Q: The target is an AraC family transcriptional regulator from Granulicella, possibly a single domain of it: MRFKDLLGQTPLEYVTEWRMQKAMQLLEQRDKKLADVARSVGYESDAAFSKAFKRVVGASPREYLKRGVGDCDQSL
The starting antibody Fv, numbered sequentially along each chain, is: VH: QVQLVQSGAEVAKPGTSVKLSCKASGYLSLLAAFQWVKQRPGQGLEWIGTILLNSGWTGYAQKFQGKATLTADKSSKTVYMHLSSLASEDSAVYYCARNDITDYGEMEYWGQGTSVTVSS VL: DIVMTQSHLSMSTSLGDPVSITCKASQDVDDDLAWYQQKPGQSPRRLIYSASIREIGVPDRFTGSGAGTDFTFTISSVQAEDLAVYYCQQTHVLPKTFGGGTKLEIK

The two are predicted to dock like this:
Amino acid sequence: MRFKDLLGQTPLEYVTEWRMQKAMQLLEQRDKKLADVARSVGYESDAAFSKAFKRVVGASPREYLKRGVGDCDQSL
Amino acid sequence: QVQLVQSGAEVAKPGTSVKLSCKASGYLSLLAAFQWVKQRPGQGLEWIGTILLNSGWTGYAQKFQGKATLTADKSSKTVYMHLSSLASEDSAVYYCARNDITDYGEMEYWGQGTSVTVSS
Amino acid sequence: DIVMTQSHLSMSTSLGDPVSITCKASQDVDDDLAWYQQKPGQSPRRLIYSASIREIGVPDRFTGSGAGTDFTFTISSVQAEDLAVYYCQQTHVLPKTFGGGTKLEIK
């Protein structure tokens, strides 16, 4: 029986999303550098982490922190 | 298999509001990021904003600040978009979409679209 | 906001011929670029992400290339079902802006 059949995800999908959920928690502590967060959740580089985070979350790590409280951007 | 089912077509008067829904059927990921896109008749695609189903975190294009409000109900696996102060330029098809990460790459799923017509 | 420009509003081609559609970003977007196909009366469908990676189930006649500001989407041998509008989208920063679209017509 495959992992996805029980939980609706493949093992890689589950690990990737767990990593991003953990990353969001670490980012919200506000005392961690992006590089330290990336390494804490298993990424060798900031670029790889940021790419994965954008795809799962829909925004970069920096945008997530900036817009987490309904930030209004007035640019056109 | 994931499917996104959007609410039915809306006809509304100027100055009123409408609430559109996008319900995921099947499996839903832990973070479940959704996006909304506008397309006016005969025109291109405009990105509106994004919402995380489970936390309610949102990000908007500035053009849609104050016009669109995204909310989520994780128990029903549904995200919503509220459009306020409707005007003729709000007449469009509105799409929701979600991106999935798989072992073999990424897959993006789109709803069928909801038509909103603003007329007096 | 990053402006995405598709220089051709429409293009005509013959069945079996190659066609290339270009997209230019107003700022460096690395390889954070997607290509979409929208057939008449249908929802958009993402074909390419990360500039060059095909989505699962997308035929290999569809390819993407480029990085930074200049991107190209190519159909190596156009088929009748490829009649659509094609959009690029940058996914580097919010808002995730789309290009204006290029309509592919088949002679």

A: All structures and binding outcomes here are computer predictions, not measurements.

Q: The first design pairs heavy-chain Ala33Pro with light-chain Glu55Asp. Ala33, in CDR-H1, rests against target Val57, while Glu55 has no steady contact. What happens?

A: The modelled interface improves, and both mutations are kept. Pro33 still meets Val57 and Asp55 still has no steady partner, so the contacts do not explain the gain.

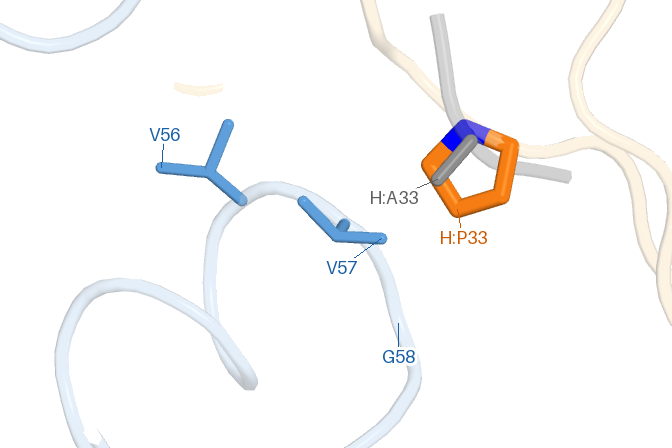
Heavy-chain Ala33Pro near target Val56, Val57 and Gly58, with the old side chain gray, the new one orange and target residues blue. Throughout, dashed lines are the polar contacts of just the one model drawn; some don't hold up in repeat predictions, and the text doesn't count them.

Q: What about light-chain Val93Phe and Leu94Tyr in CDR-L3? Val93 grazes target Glu63, and Leu94 lies against it, hydrogen-bonding through its backbone.

A: The predicted loss against the running best is large. No reliable binding arrangement emerges, perhaps because the adjacent aromatic rings crowd this edge.

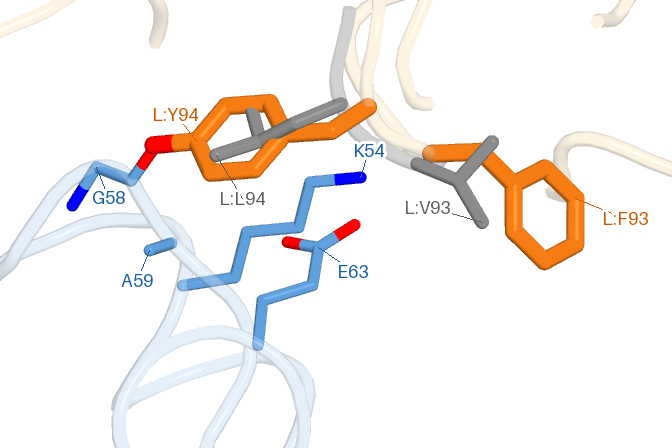
Light-chain Val93Phe and Leu94Tyr with target Lys54, Gly58, Ala59 and Glu63.

Q: And light-chain Asp31Phe with Val93Ser? Asp31, in CDR-L1, forms a salt bridge with target Lys51; Val93 brushes Glu63.

A: The pair is predicted to impair binding. Ser93 remains peripheral, but Phe31 finds no steady partner, and neighboring Asp32 also loses Lys51. Forfeiting that charge pairing is the likely cost.

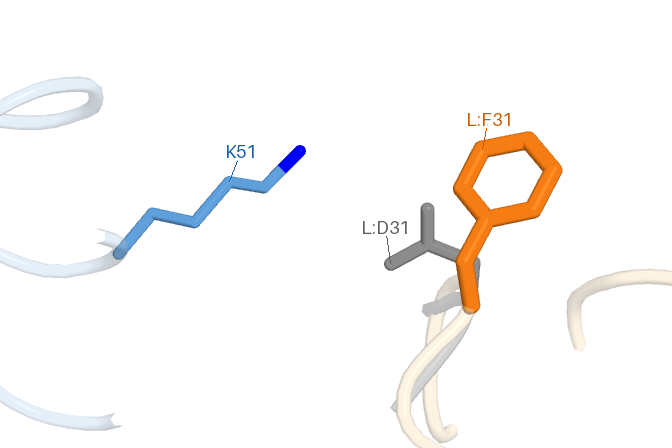
Light-chain Asp31Phe beside target Lys51.

Q: Heavy-chain Leu31 touches target Glu17, Met20, Gln21, Met24 and Val56, and Asn99 in CDR-H3 scarcely reaches Arg55. How do Leu31Ile and Asn99Lys fare?

A: The modelled interaction gets stronger, giving a new running best. Ile31 settles on Met20, Met24 and Val57, Lys99 hydrogen-bonds to the Arg55 backbone, and heavy-chain Leu30 gains target Tyr14 and Trp18. Better nonpolar packing and the longer reach of lysine may both contribute.

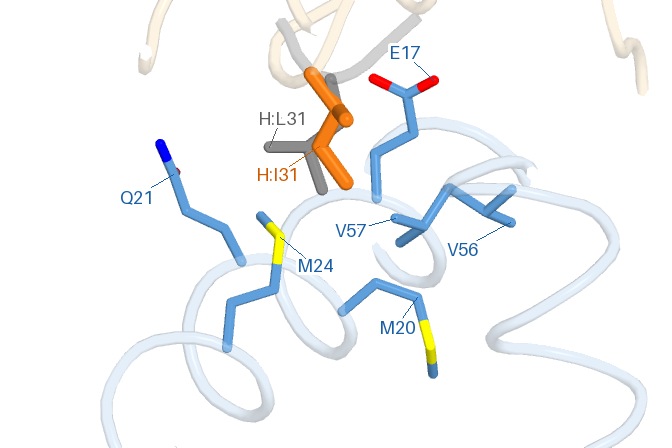
Heavy-chain Leu31Ile among target Glu17, Met20, Gln21, Met24, Val56 and Val57.

Q: Consider heavy-chain Trp57Asn with light-chain Leu94Met. Trp57, in CDR-H2, covers target Ala59, Tyr64 and Arg67 and hydrogen-bonds to the Tyr64 backbone; Leu94 meets Glu63.

A: The calculation strongly disfavors this design and cannot place the antibody with confidence. Asparagine probably cannot replace the broad indole surface, though this pair alone does not separate the mutations.

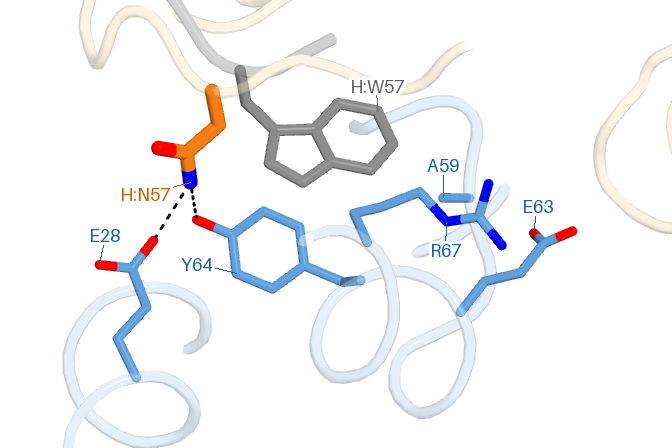
Heavy-chain Trp57Asn with target Ala59, Glu63, Tyr64 and Arg67.

Q: Light-chain Asp32 forms salt bridges with target Lys51 and Lys54, and Lys96 hydrogen-bonds to the Gly58 backbone. What do Asp32Gln and Lys96Arg do?

A: The modelled interface deteriorates sharply. The antibody shifts, Gln32 offers just a hydrogen bond to Lys54, and Arg96 keeps Gly58 but brings positive charge near Lys54. Both plausibly suit this basic patch poorly.

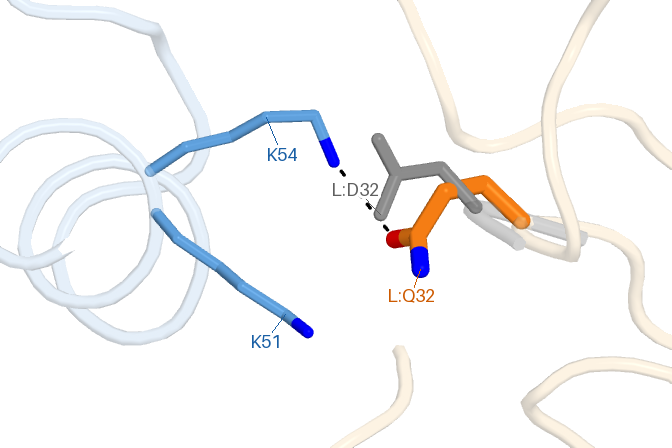
Light-chain Asp32Gln facing target Lys51 and Lys54.

Q: Suppose light-chain Leu94Met, at target Glu63, accompanies heavy-chain Leu30Met? Leu30 contacts target Tyr14, Glu17 and Trp18, with a backbone hydrogen bond to Glu17.

A: Predicted binding is about the same, so the running best stands. Both methionines preserve the contacts despite a shifted pose. That tolerance points to Trp57Asn as the likelier cause of the earlier loss.

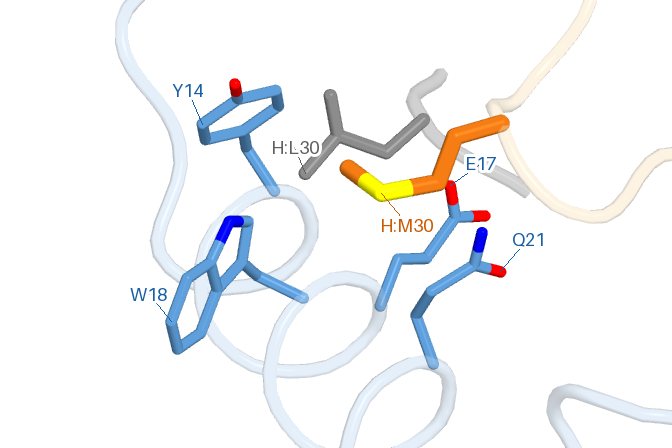
Heavy-chain Leu30Met with target Tyr14, Glu17, Trp18 and Gln21.

Q: Take heavy-chain Ile31Gln, Asp103Phe and Glu106Ile with light-chain Asp31Glu. Ile31 touches target Met20, Met24 and Val57; Asp103 hydrogen-bonds to Thr10 and the Glu13 backbone; Glu106 skims Arg55; Asp31 pairs with Lys51.

A: A large predicted loss follows, with no trustworthy pose. Putting a polar group on a nonpolar patch and a ring in a hydrogen-bonding site could each hurt, but no single mutation can be blamed.

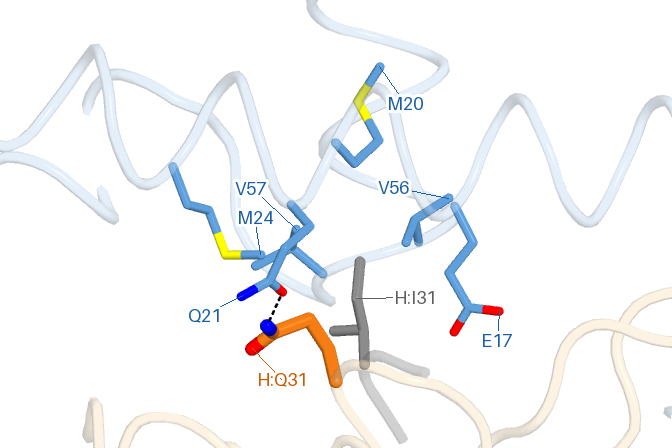
Heavy-chain Ile31Gln near target Met20, Met24, Val56 and Val57.

Q: What of heavy-chain Ser29Gly, Leu30Ile and Met107Arg with light-chain His92Asp? Ser29 hydrogen-bonds to target Glu17, Leu30 lies on Tyr14, Glu17 and Trp18, Met107 has no steady contact, and His92 hydrogen-bonds to Lys54.

A: The calculation favors them, and all are carried forward. Asp92 forms a salt bridge with Lys54, and Ile30 adds Gln21. These gains may outweigh the lost serine hydrogen bond and the placement of Arg107 near like-charged target Lys4.

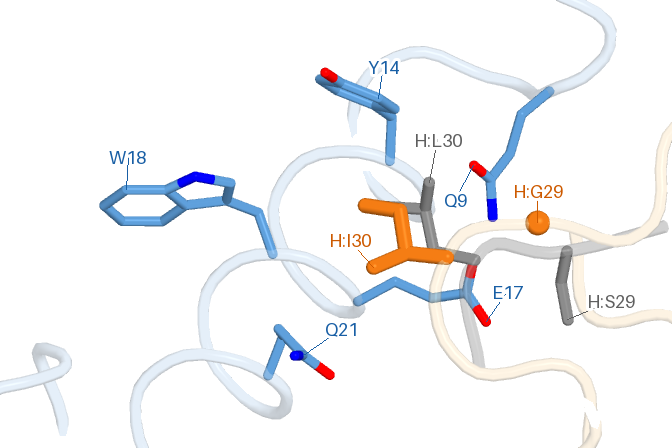
Heavy-chain Ser29Gly and Leu30Ile with target Gln9, Tyr14, Glu17, Trp18 and Gln21.

Q: How about heavy-chain Ile31Leu and light-chain Asp32Thr? Ile31 now sits on target Met20 and Met24, and Asp32 bridges Lys51 and Lys54.

A: The modelled interaction gets weaker. Leu31 trades Met20 for Gln21, and Thr32 has no lasting contact. As with glutamine there, the missing negative charge is a likely factor.

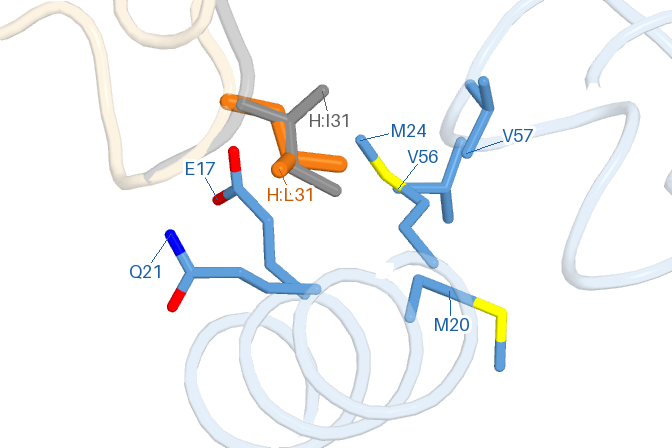
Heavy-chain Ile31Leu near target Met20, Gln21 and Met24.

Q: Heavy-chain Leu52 touches target Val57, while Asp103 nestles against Thr10 and Leu12, hydrogen-bonding to Thr10 and the Leu12 and Glu13 backbone. What follows from Leu52Met and Asp103Asn?

A: There is a predicted loss. Met52 adds Tyr64, but Asn103, though still on Thr10, loses the bonds to Leu12 and Glu13. A carboxylate probably suits backbone NH groups at the start of this helix better than a neutral amide.

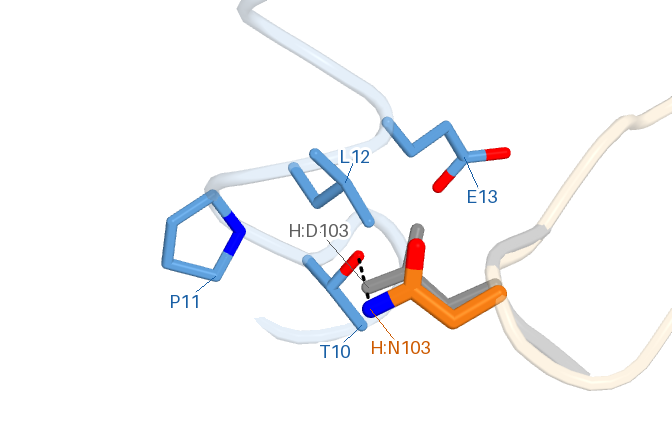
Heavy-chain Asp103Asn beside target Thr10, Pro11, Leu12 and Glu13.

Q: And heavy-chain Pro33Ile with Lys99Glu? Pro33 lightly touches target Val56 and Val57; Lys99 bonds to the Arg55 backbone.

A: They are predicted to impair binding greatly. Ile33 contacts Val57, but heavy-chain Leu52 loses it, and Glu99 hardly meets Arg55. Glutamate cannot donate a hydrogen bond to a backbone carbonyl, which may matter more than complementing the arginine's charge.

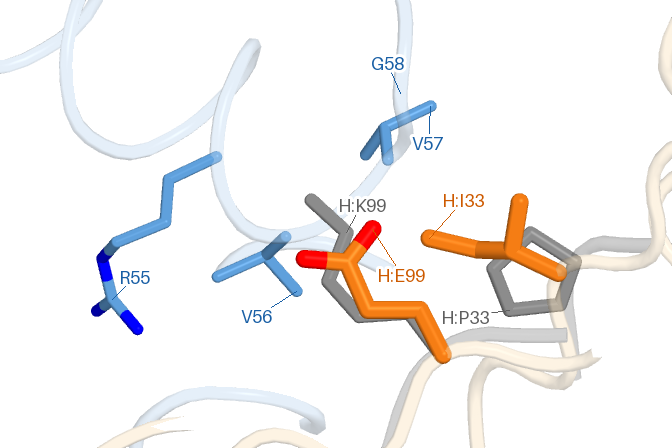
Heavy-chain Pro33Ile and Lys99Glu with target Arg55, Val56, Val57 and Gly58.

Q: What about heavy-chain Leu52Ala and Thr102Ser? Leu52 leans on target Val57, and Thr102 grazes Lys4, Thr10 and Glu13.

A: The modelled interaction gets much weaker. Ala52 loses Val57, Ser102 meets Tyr14, and the antibody moves, pulling heavy-chain Tyr27 off target Gly8 and Gln9. The shorter side chains may leave the loops poorly supported.

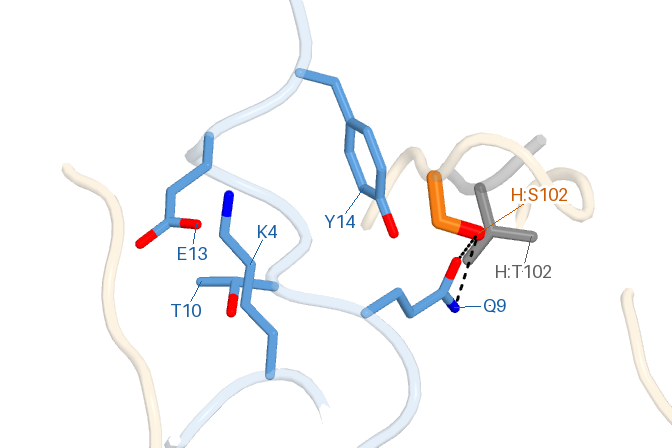
Heavy-chain Thr102Ser with target Lys4, Gln9, Thr10, Glu13 and Tyr14.

Q: Heavy-chain Gly59 has no steady contact, whereas Ile101 lies against target Glu13, Arg55 and Val56. How do Gly59Glu and Ile101Gly compare?

A: The modelled interface deteriorates. Glu59 gains a salt bridge with Arg67, but Gly101 only brushes Glu13, and heavy-chain Asp103 loses Thr10. Glycine probably removes packing and loosens CDR-H3.

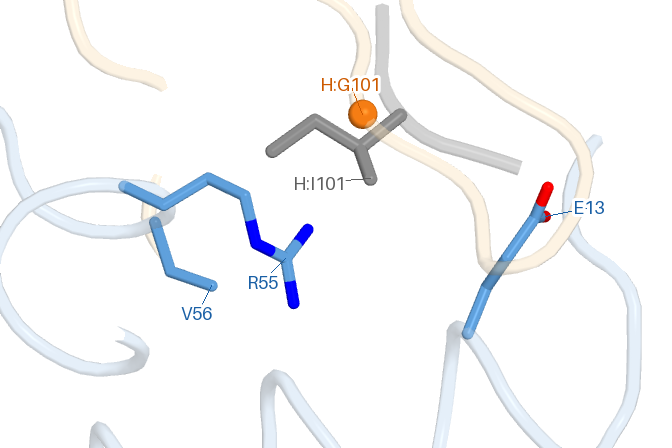
Heavy-chain Ile101Gly near target Glu13, Arg55 and Val56.

Q: Suppose heavy-chain Ile30Phe joins Asp103Asn? Ile30 contacts target Tyr14, Glu17, Trp18 and Gln21, and Asp103 bonds along Thr10, Leu12 and Glu13.

A: This design is disfavored by the calculation. Phe30 loses Gln21, and Asn103 again lacks the bonds to the target's Leu12 and Glu13 backbone. Both designs containing Asn103 fall behind, implicating it without isolating it.

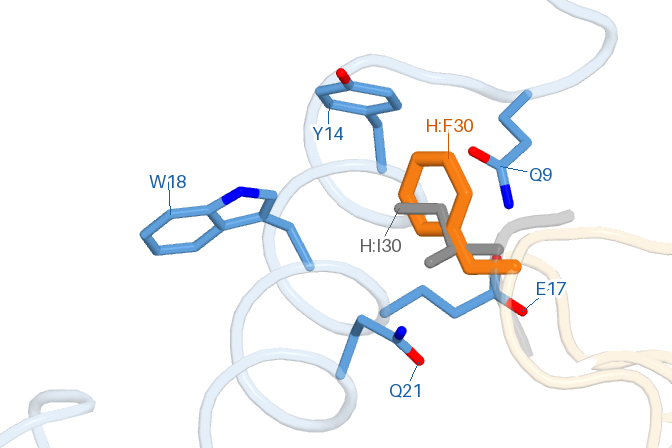
Heavy-chain Ile30Phe with target Tyr14, Glu17, Trp18 and Gln21.

Q: Consider heavy-chain Ile30Leu, Ile101Leu and Tyr104Glu with light-chain Val93Ser. Ile30 occupies the patch around target Trp18, Ile101 meets Glu13, Arg55 and Val56, Tyr104 rests on Thr10, and Val93 skims Glu63.

A: Predicted binding holds about level, and the running best stays. Leu30 keeps Tyr14, Glu17 and Trp18, Leu101 keeps Glu13 and Val56, and Glu104 and Ser93 make only glancing contact. Similar aliphatic side chains seem to preserve the main packing.

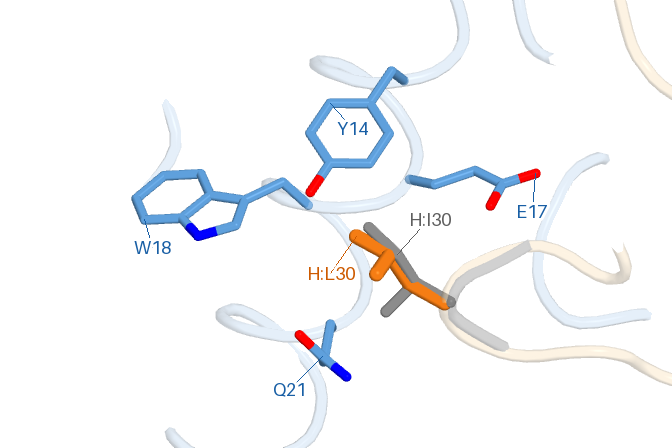
Heavy-chain Ile30Leu with target Tyr14, Glu17, Trp18 and Gln21.

Q: What do light-chain Asp32Glu and Val93Arg do? Asp32 pairs with target Lys51 and Lys54, and Val93 just reaches Glu63.

A: The modelled interaction is essentially unchanged, so neither is kept. Glu32 retains the salt bridges, and Arg93 stays marginal. At position 32, charge appears to matter more than length.

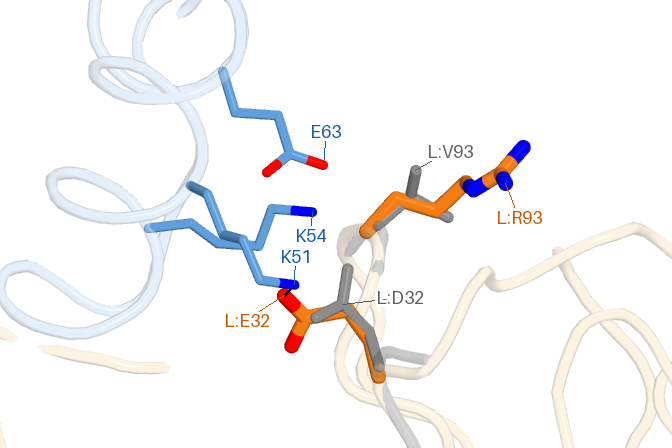
Light-chain Asp32Glu and Val93Arg with target Lys51, Lys54 and Glu63.

Q: Which design is best overall?

A: It carries heavy-chain Ser29Gly, Leu30Ile, Leu31Ile, Ala33Pro, Asn99Lys and Met107Arg, plus light-chain Glu55Asp and His92Asp. Its interface is confidently modelled, and its predicted binding is far better than the start's: VH: QVQLVQSGAEVAKPGTSVKLSCKASGYLGIIAPFQWVKQRPGQGLEWIGTILLNSGWTGYAQKFQGKATLTADKSSKTVYMHLSSLASEDSAVYYCARKDITDYGEREYWGQGTSVTVSS VL: DIVMTQSHLSMSTSLGDPVSITCKASQDVDDDLAWYQQKPGQSPRRLIYSASIRDIGVPDRFTGSGAGTDFTFTISSVQAEDLAVYYCQQTDVLPKTFGGGTKLEIK

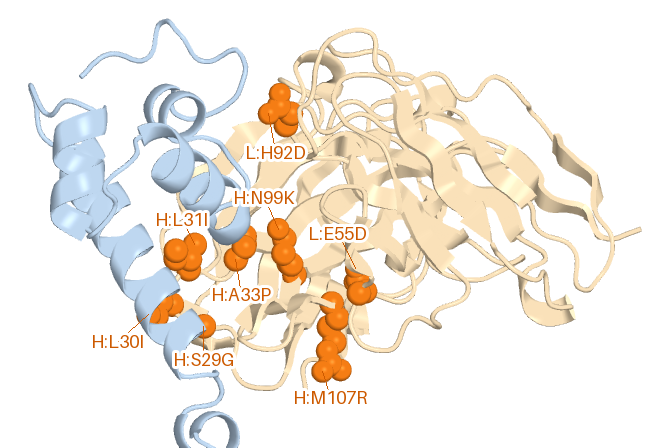
The final complex, target pale blue and binder pale orange, with side chains that differ from the start as orange spheres.

Q: What does this target want from a binder?

A: The predictions favor acidic residues at light-chain 31, 32 and 92, facing target Lys51 and Lys54. In the heavy chain, they favor aliphatic side chains at 30 and 31 against the helix from Tyr14 to Met24, leucine at 52 on Val57, and tryptophan at 57 over Tyr64 and Arg67. In CDR-H3 they favor Lys99 donating to the Arg55 backbone, isoleucine or leucine at 101, and Asp103 beside Thr10.

Designs fare worse in the calculation when they neutralize those acids, shrink heavy-chain 52, 57 or 101, make heavy-chain 99 acidic, or put aromatic rings at light-chain 93 and 94 together. Because every design combines mutations, these preferences remain inferences.